# Optimizing a Nanobody Against an Anti-Sigma Factor Antagonist

The target is an anti-sigma factor antagonist from Pseudonocardia.

Target sequence: MSSHPEPLHLDVGTEADGRPRVTVRGELSYITAPAVDEQLRALPGPGPGHGGADVVIDLAEVSFCDSSGLAALLSAHRRTSRRGGTVVLRSPQGPMRRILRLTGVEVLFEIEETHAADLDAAAGSQA

Starting nanobody, numbered sequentially along the chain: EVQLVESGGGLVQAGGSLRLSCVASGITLGDRFMAWYRQPPGNERDWVATIYETVEGTADSVKGRFTVSRDNAKNTLYLQMNSLEPEDTATYYCWDFFTDIWGQGTLVTVSS

Predicted structure:
Amino acid sequence: MSSHPEPLHLDVGTEADGRPRVTVRGELSYITAPAVDEQLRALPGPGPGHGGADVVIDLAEVSFCDSSGLAALLSAHRRTSRRGGTVVLRSPQGPMRRILRLTGVEVLFEIEETHAADLDAAAGSQA
Amino acid sequence: EVQLVESGGGLVQAGGSLRLSCVASGITLGDRFMAWYRQPPGNERDWVATIYETVEGTADSVKGRFTVSRDNAKNTLYLQMNSLEPEDTATYYCWDFFTDIWGQGTLVTVSS
């Protein structure tokens, strides 16, 4: 019987203010967390046009997270903090938000909501 | 073998204070992600406080009253609980994130 990894999609981008961003879609679990961790390690460090040391992790489309997924976020926090920055977690949805609170992991991060107009522009025409 | 042993619980009057201890063996606390949880009678286990490297955090319900700290020389995690209220009555557990090991818990009873 073949094991089928949960779909994971990672997009790398840059915020308007220069902060690197990783968008995570799907499940952040034992199977997928290594790929997320690798991508977060590969992000550019502080420098001109990179918004200082901060990193944005967009969680709006994360459907599941287990302890391995949280470990990947903790690793990102550790790396970012050592270089003087903050990890911003964007738009964790209901189940993800609940596990962050239940485990206390959210105290290490800045939590930020995605503006609704930004989401609508990505999905289709606004005007 | 990793083992966490909580102590310091007991009966205390509302407004009083207690300090809980969690002694670790099989791991060095160092900069690890550690937390305190509590389980009120008949309820699920709730997060209370977290410490990771130099970052500390507490649940809103205990903010300003409880403080987490650690003493690496004694390999011990502490929870200082002040201004105790009857709703703080619970069994308090120490937890290590990396190993997912829990202590056996220490009971705190706050009487009005």
């Amino acid at each position: 019987m073949s094991s089928h990894p949960e779909p994971l999609h990672l997009d790398v981008g840059t915020e308007a203010d220069g902060r690197p961003r990783v968008t995570v879609r799907g499940e952040l679990s034992y199977i997928t967390a290594p790929a997320v961790d690798e991508q977060l390690r590969a992000l550019p460090g502080p420098g001109p046009g990179h918004g200082g040391a901060d990193v944005v992790i967009d969680l709006a489309e994360v459907s599941f997270c287990d302890s391995s997924g949280l470990a990947a976020l903790l690793s990102a926090h550790r790396r970012t903090s050592r270089r003087g920055g903050t990890v911003v977690l964007r738009s964790p949805q209901g189940p993800m938000r609940r596990i962050l609170r239940l485990t206390g992991v959210e105290v290490l991060f800045e939590i930020e909501e995605t503006h609704a107009a930004d989401l609508d522009a990505a999905a289709g025409s606004q005007a | 073998e990793v083992q966490l042993v909580e102590s310091g619980g007991g009966l205390v009057q509302a407004g009083g204070s207690l300090r809980l201890s969690c002694v670790a063996s099989g791991i060095t606390l160092g900069d690890r992600f550690m937390a305190w949880y509590r389980q009120p009678p008949g309820n699920e286990r709730d997060w209370v406080a977290t410490i990771y490297e130099t970052v500390e955090g507490t649940a809103d319900s205990v903010k300003g009253r409880f403080t987490v700290s650690r003493d690496n020389a004694k390999n011990t995690l502490y929870l200082q609980m002040n201004s105790l209220e009857p709703e703080d009555t619970a069994t308090y557990y120490c937890w290590d994130f990396f190993t997912d090991i829990w202590g056996q818990g220490t009971l705190v009873t706050v009487s009005s």

Every structure and binding effect described here is computed by a model; none has been measured in an experiment.

## Step 1: Y52F and E53D

Y52F together with E53D is likely, relative to the parent sequence (here the starting design), beneficial for binding the target. Both mutations are carried forward. They sit side by side in CDR2. Y52 lies against target L74, H77 and L108; F52 keeps those neighbors and adds R78. E53 forms a salt bridge with target R78, whereas D53 forms one with R82. Framework W47 loses its contact with T103. Phenylalanine's less polar ring may suit this largely hydrophobic patch, but the pair cannot be separated.

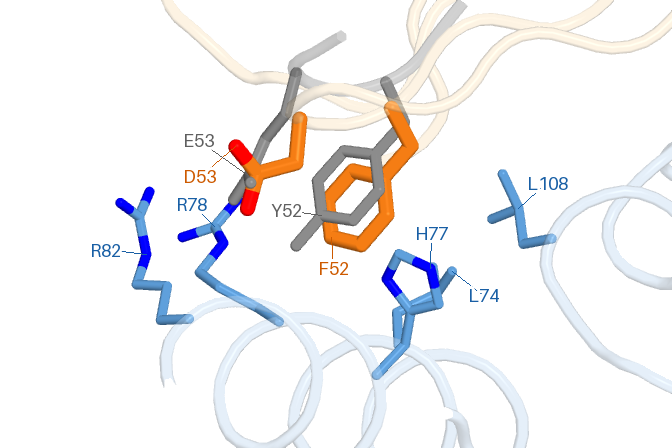
Close-up of Y52F and E53D, with the old side chains gray, the new ones orange, and target residues L74, H77, R78, R82 and L108 blue. The close-ups each come from a single predicted structure, whose polar contacts are dashed; only those that persist from model to model count as bonds in the text.

## Step 2: F33L and D53F

Against the parent sequence, F33L with D53F is predicted to leave the binder a much poorer binder, so neither mutation is kept. In the parent, CDR1 residue F33 rests on target L74, V105 and L108, while D53 pairs with R82. With L33 and F53 the model finds no reliable placement, so there are no new contacts to compare. The likely costs are an aromatic ring lost at 33 and a negative charge lost at 53, in unknown proportion.

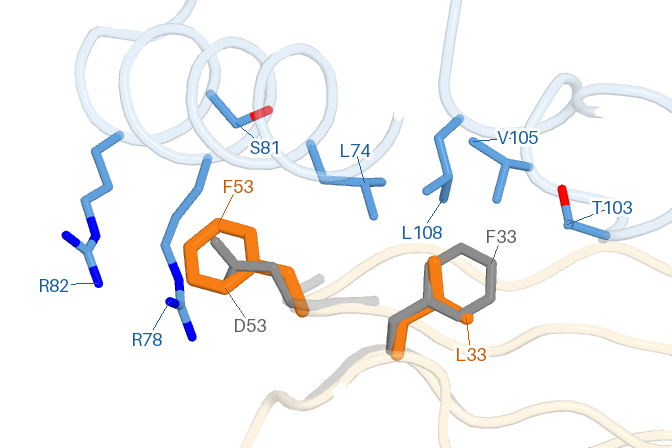
Close-up of F33L and D53F with target residues L74, R78, S81, R82, T103, V105 and L108.

## Step 3: F33Y and D53E

Against the target, the F33Y and D53E variant is predicted to perform far worse than the parent sequence, which stays in place. F33 touches L74, V105 and L108 on the target, and D53 bridges to R82. The modelled complex loses its definition once Y33 and E53 are in. Both changes are conservative: tyrosine keeps the ring and glutamate keeps the charge. The contacts do not explain so large a drop.

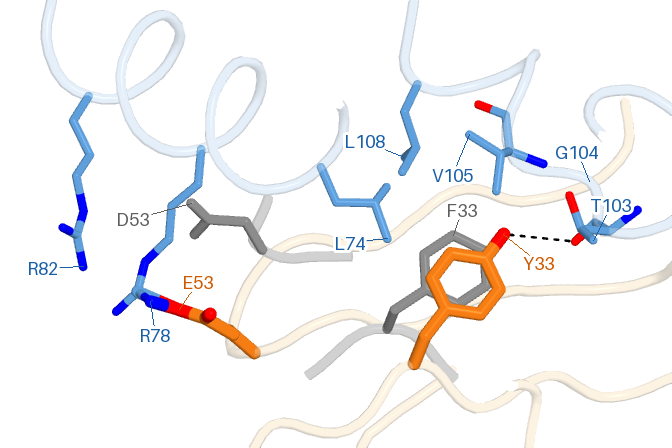
Close-up of F33Y and D53E with target residues L74, R78, R82, T103, G104, V105 and L108.

## Step 4: F33H

Introducing F33H is predicted to lower binding to the target strongly, and the parent sequence is unchanged. This is a single mutation, so the effect belongs to position 33 in CDR1. F33 fills a site lined by target L74, V105 and L108; for H33, no trustworthy pose emerges. Histidine is smaller and more polar than phenylalanine, which probably makes it a poor match for three hydrophobic neighbors.

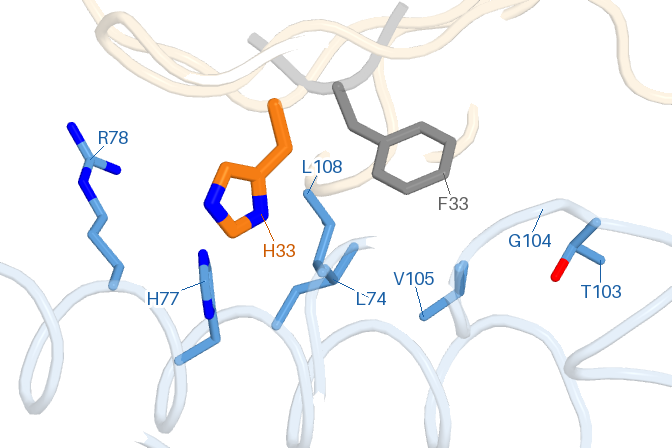
Close-up of F33H with target residues L74, H77, R78, T103, G104, V105 and L108.

## Step 5: F33Y and F97L

Taken together, F33Y and F97L appear, in the model, to favor binding, and both join the parent sequence. Y33 keeps the contacts of F33 with target L74, V105 and L108, and its side chain adds hydrogen bonds to the backbone of T103, G104 and V105. In CDR3, F97 touches S67, L70, A71 and L74, while L97 retains only L70. Framework Y37 gains a contact with L102. The new hydrogen bonds may outweigh the contacts lost at 97, though the pair leaves this unproven.

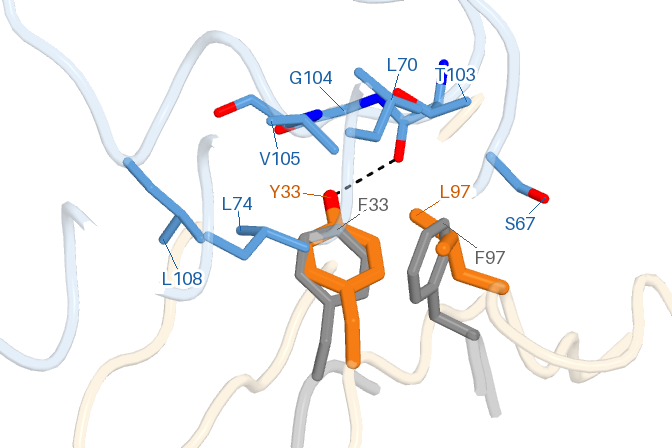
Close-up of F33Y and F97L with target residues S67, L70, L74, T103, G104, V105 and L108.

## Step 6: Y33H and V55R

Y33H with V55R is likely, relative to the parent sequence, strongly detrimental to binding the target, and both are dropped. Y33 combines hydrophobic contacts with hydrogen bonds to the target backbone from T103 to V105. V55, in CDR2, touches target L108. Neither H33 nor R55 can be placed with confidence. Arginine would bring a charge to a site where valine meets a leucine, and histidine gives up the larger phenol ring; either could contribute.

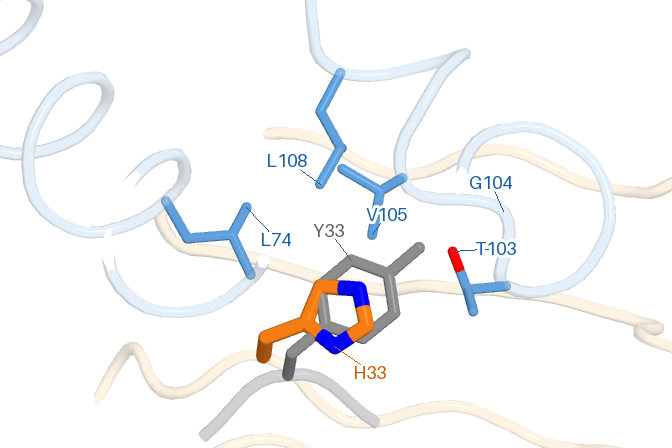
Close-up of Y33H with target residues L74, T103, G104, V105 and L108.

## Step 7: D53E and V55I

Against the parent sequence, D53E with V55I is predicted to leave the binder a poorer binder, and the parent stays. In this parent, D53 lies against target R78 and forms salt bridges with both R78 and R82. E53 keeps R78 but loses R82. I55 still touches L108, just as V55 does. The missing salt bridge is the clearest difference and may account for the decline, although V55I is not tested separately.

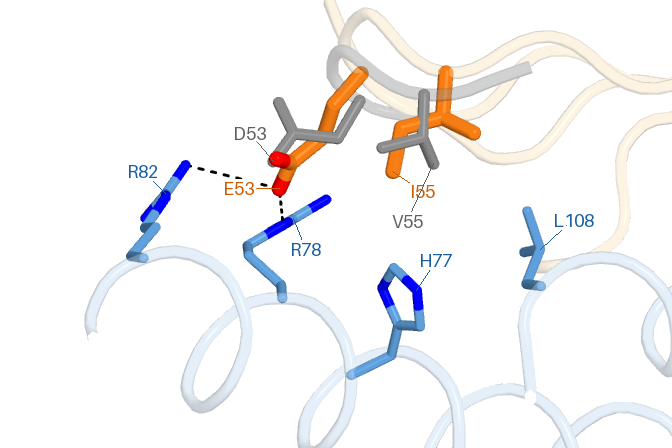
Close-up of D53E and V55I with target residues H77, R78, R82 and L108.

## Step 8: Y33R and F52L

Against the target, the Y33R and F52L variant is predicted to perform far worse than the parent sequence, so neither mutation is adopted. Y33 holds L74, V105 and L108 as well as the backbone of T103, G104 and V105; F52 lies on L74, R78 and L108. The model cannot settle how R33 and L52 would sit. Each replacement removes an aromatic ring, and R33 also puts a positive charge beside hydrophobic target residues, a probable mismatch.

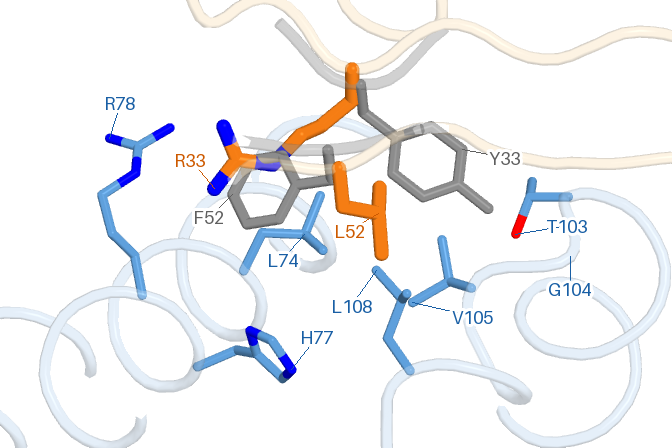
Close-up of Y33R and F52L, the variant laid onto the earlier design's pose, with target residues L74, H77, R78, T103, G104, V105 and L108.

## Step 9: Y33V and F52I

Introducing Y33V and F52I is predicted to lower binding to the target, and the parent sequence remains. Here the binder adopts a different pose. V33 touches target S67 and T103 in place of the hydrophobic contacts and backbone hydrogen bonds of Y33. I52 moves to S67, L70, A71 and L74, leaving R78 and L108. Valine cannot make the side-chain hydrogen bonds of tyrosine, which may help explain why the original arrangement is not kept.

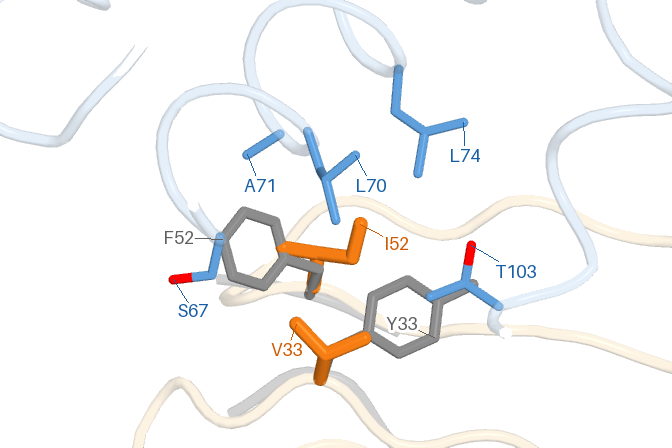
Close-up of F52I and Y33V, the old binder laid onto the new pose, with target residues S67, L70, A71, L74 and T103.

## Step 10: Y33F and D53H

Taken together, Y33F and D53H appear, by prediction, to disfavor binding, and neither is kept. F33 preserves the contacts with target L74, V105 and L108 but loses the hydrogen bonds to T103, G104 and V105. H53 still lies against R78, yet both salt bridges, to R78 and R82, are gone. Lost polar interactions plausibly explain the result, but the step does not show which site matters more.

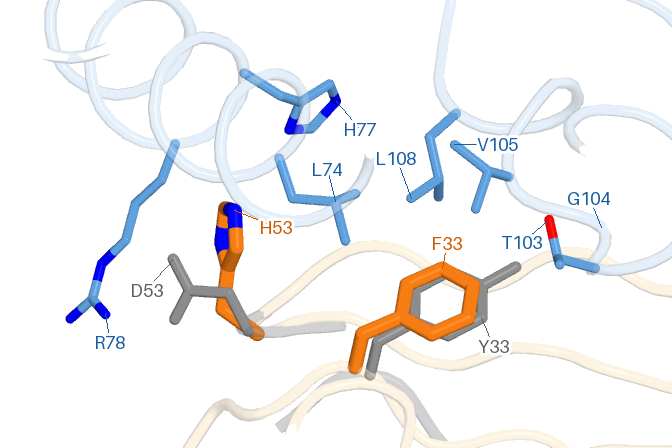
Close-up of Y33F and D53H with target residues L74, H77, R78, T103, G104, V105 and L108.

## Step 11: D53G

D53G is likely, relative to the parent sequence, strongly detrimental to binding the target, so D53 stays. The mutation is alone, which pins the effect on this CDR2 position. D53 contacts target R78 and bridges to R78 and R82; with G53, the model offers no dependable complex. Glycine has no side chain to carry a charge, so the loss of attraction to two arginines is a reasonable explanation.

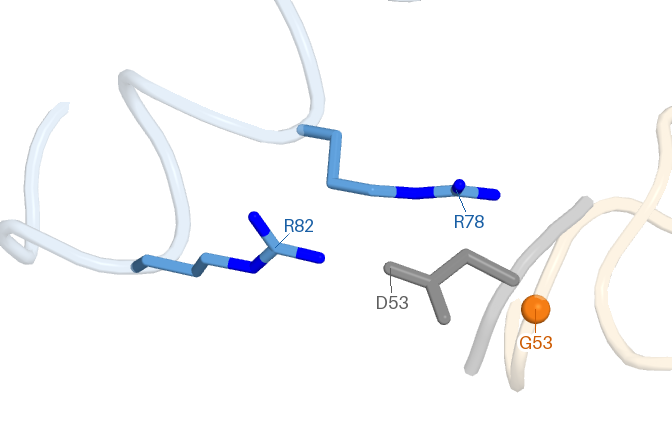
Close-up of D53G with target residues R78 and R82.

## Step 12: Y33W and W95Q

Against the parent sequence, Y33W with W95Q is predicted to leave the binder a much poorer binder, and both are rejected. Y33 makes its familiar hydrophobic contacts and backbone hydrogen bonds, while W95, in CDR3, lies against target T103. Neither W33 nor Q95 appears in a credible pose. Tryptophan is bulkier than tyrosine, and glutamine lacks the aromatic surface of tryptophan; either change could be responsible.

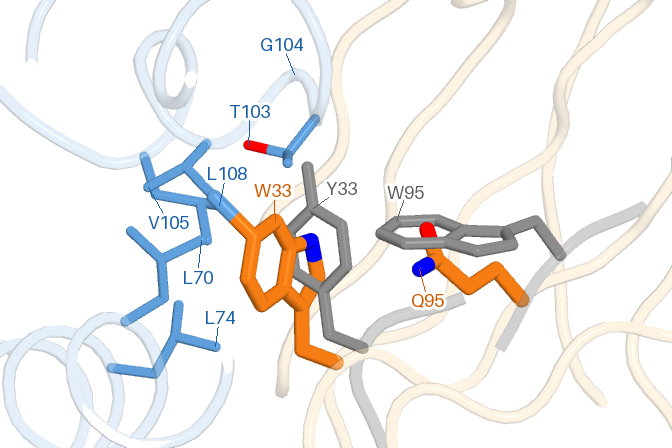
Close-up of Y33W and W95Q with target residues L70, L74, T103, G104, V105 and L108.

## Step 13: Y33L and F52Q

Against the target, the Y33L and F52Q variant is predicted to perform far worse than the parent sequence, which is retained. Y33 and F52 both touch target L74 and L108, and Y33 also bonds to the backbone of T103, G104 and V105. Placement of L33 and Q52 is too uncertain to read. Two aromatic rings vanish at once, and polar Q52 seems ill suited to the leucines F52 covers.

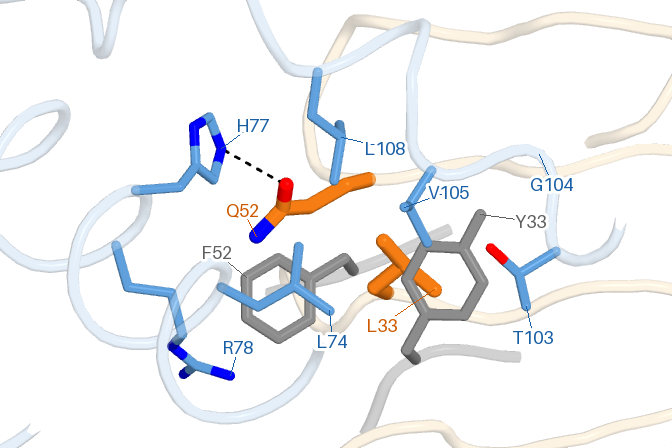
Close-up of Y33L and F52Q with target residues L74, H77, R78, T103, G104, V105 and L108.

## Step 14: F98Y

Introducing F98Y is predicted to raise binding to the target, and the mutation enters the parent sequence. F98, in CDR3, has no steady contact with the target; Y98 touches A71. Framework Y37 meanwhile loses its contact with L102. The added contact at A71 may contribute, but the visible change is small and does not fully explain the gain.

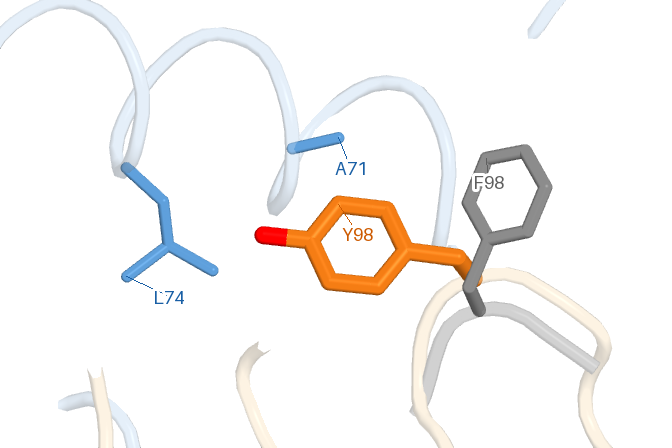
Close-up of F98Y with target residues A71 and L74.

## Step 15: L97Y

Taken on its own, L97Y appears, in the model, to disfavor binding strongly, and L97 remains. In the current parent, L97 touches target S67, L70 and L74. Y97 yields no pose worth trusting. Since the starting design carries F97, an aromatic ring is not in itself excluded here; the polar hydroxyl of tyrosine is a possible cause.

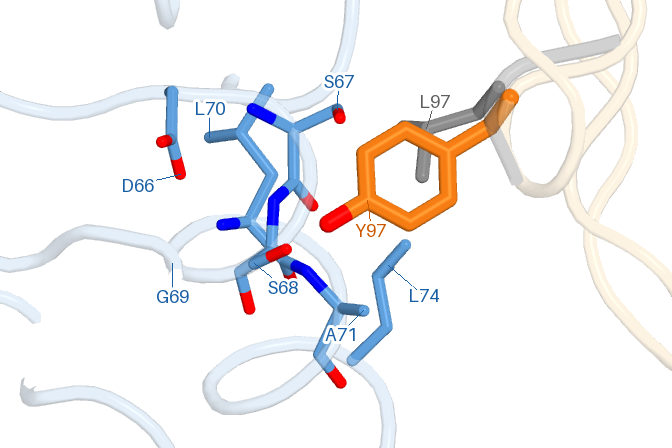
Close-up of L97Y, the variant laid onto the earlier design's pose, with target residues D66, S67, S68, G69, L70, A71 and L74.

## Step 16: F52L

F52L is likely, relative to the parent sequence, strongly detrimental to binding the target, and it is not adopted. F52 spans target L74, H77, R78 and L108, and the model loses confidence in the complex when L52 replaces it. Leucine is hydrophobic too, so the likely shortfall is the size and aromatic character of the ring.

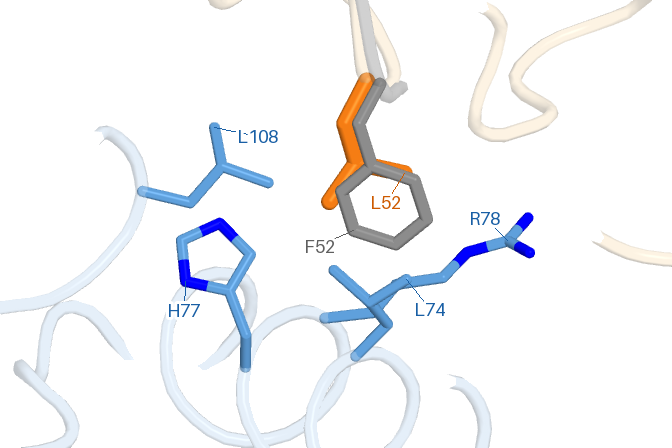
Close-up of F52L with target residues L74, H77, R78 and L108.

## Step 17: D31I

Against the parent sequence, D31I is predicted to leave the binder essentially unchanged, and D31 is kept. D31, in CDR1, forms a salt bridge with target R78; I31 only lies against that arginine. D53 gains a salt bridge with R78, while L97 loses its contact with L74. The new bridge from D53 may offset the one lost at 31.

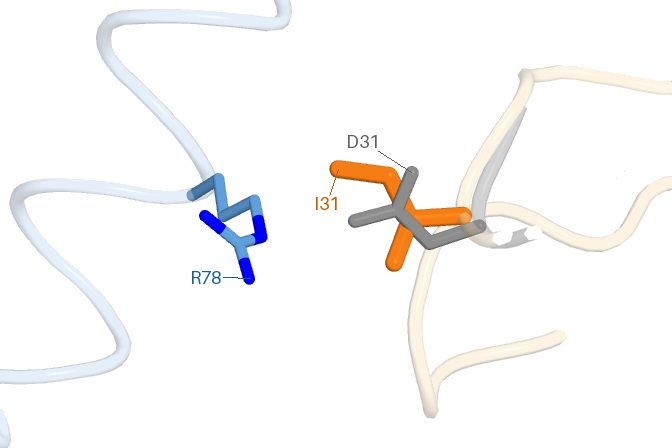
Close-up of D31I with target residue R78.

## The Final Design

The best design overall is the one reached at step 14. It carries F33Y, Y52F, E53D, F97L and F98Y, and is predicted to bind far better than the starting design, with a confidently modelled interface.

Final sequence: EVQLVESGGGLVQAGGSLRLSCVASGITLGDRYMAWYRQPPGNERDWVATIFDTVEGTADSVKGRFTVSRDNAKNTLYLQMNSLEPEDTATYYCWDLYTDIWGQGTLVTVSS

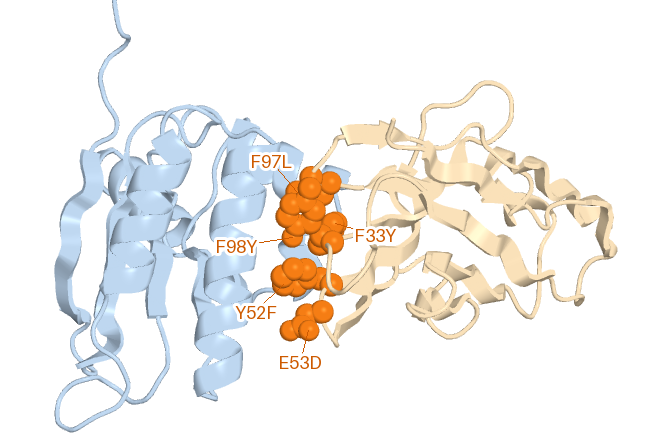
The whole final complex, with the target pale blue, the binder pale orange, and the side chains that differ from the start shown as orange spheres.

## What This Target Wants From a Binder

The predictions favor aromatic side chains at binder positions 33 and 52, over the target's hydrophobic L74 and L108. At 33, tyrosine adds hydrogen bonds to the backbone of T103 to V105; histidine fails even alone, while leucine, valine, arginine and tryptophan fail only in pairs. At 52, phenylalanine is favored, and leucine alone is a large loss.

Position 53 calls for a negative charge near target R78 and R82. Aspartate is preferred and glycine is strongly disfavored, although the final model shows no steady contact for D53. Glutamate serves in the starting design, but its later setbacks come in pairs.

Position 97 suits leucine against S67, L70 and L74, and tyrosine there is best avoided. Tyrosine at 98 helps, for reasons only partly visible. Position 31 tolerates aspartate or isoleucine about equally. V55 touches L108, and its replacements are tested only alongside other mutations, as is the loss of W95. Y37 and W47 also contact the target but are never varied, so keeping them is the cautious choice.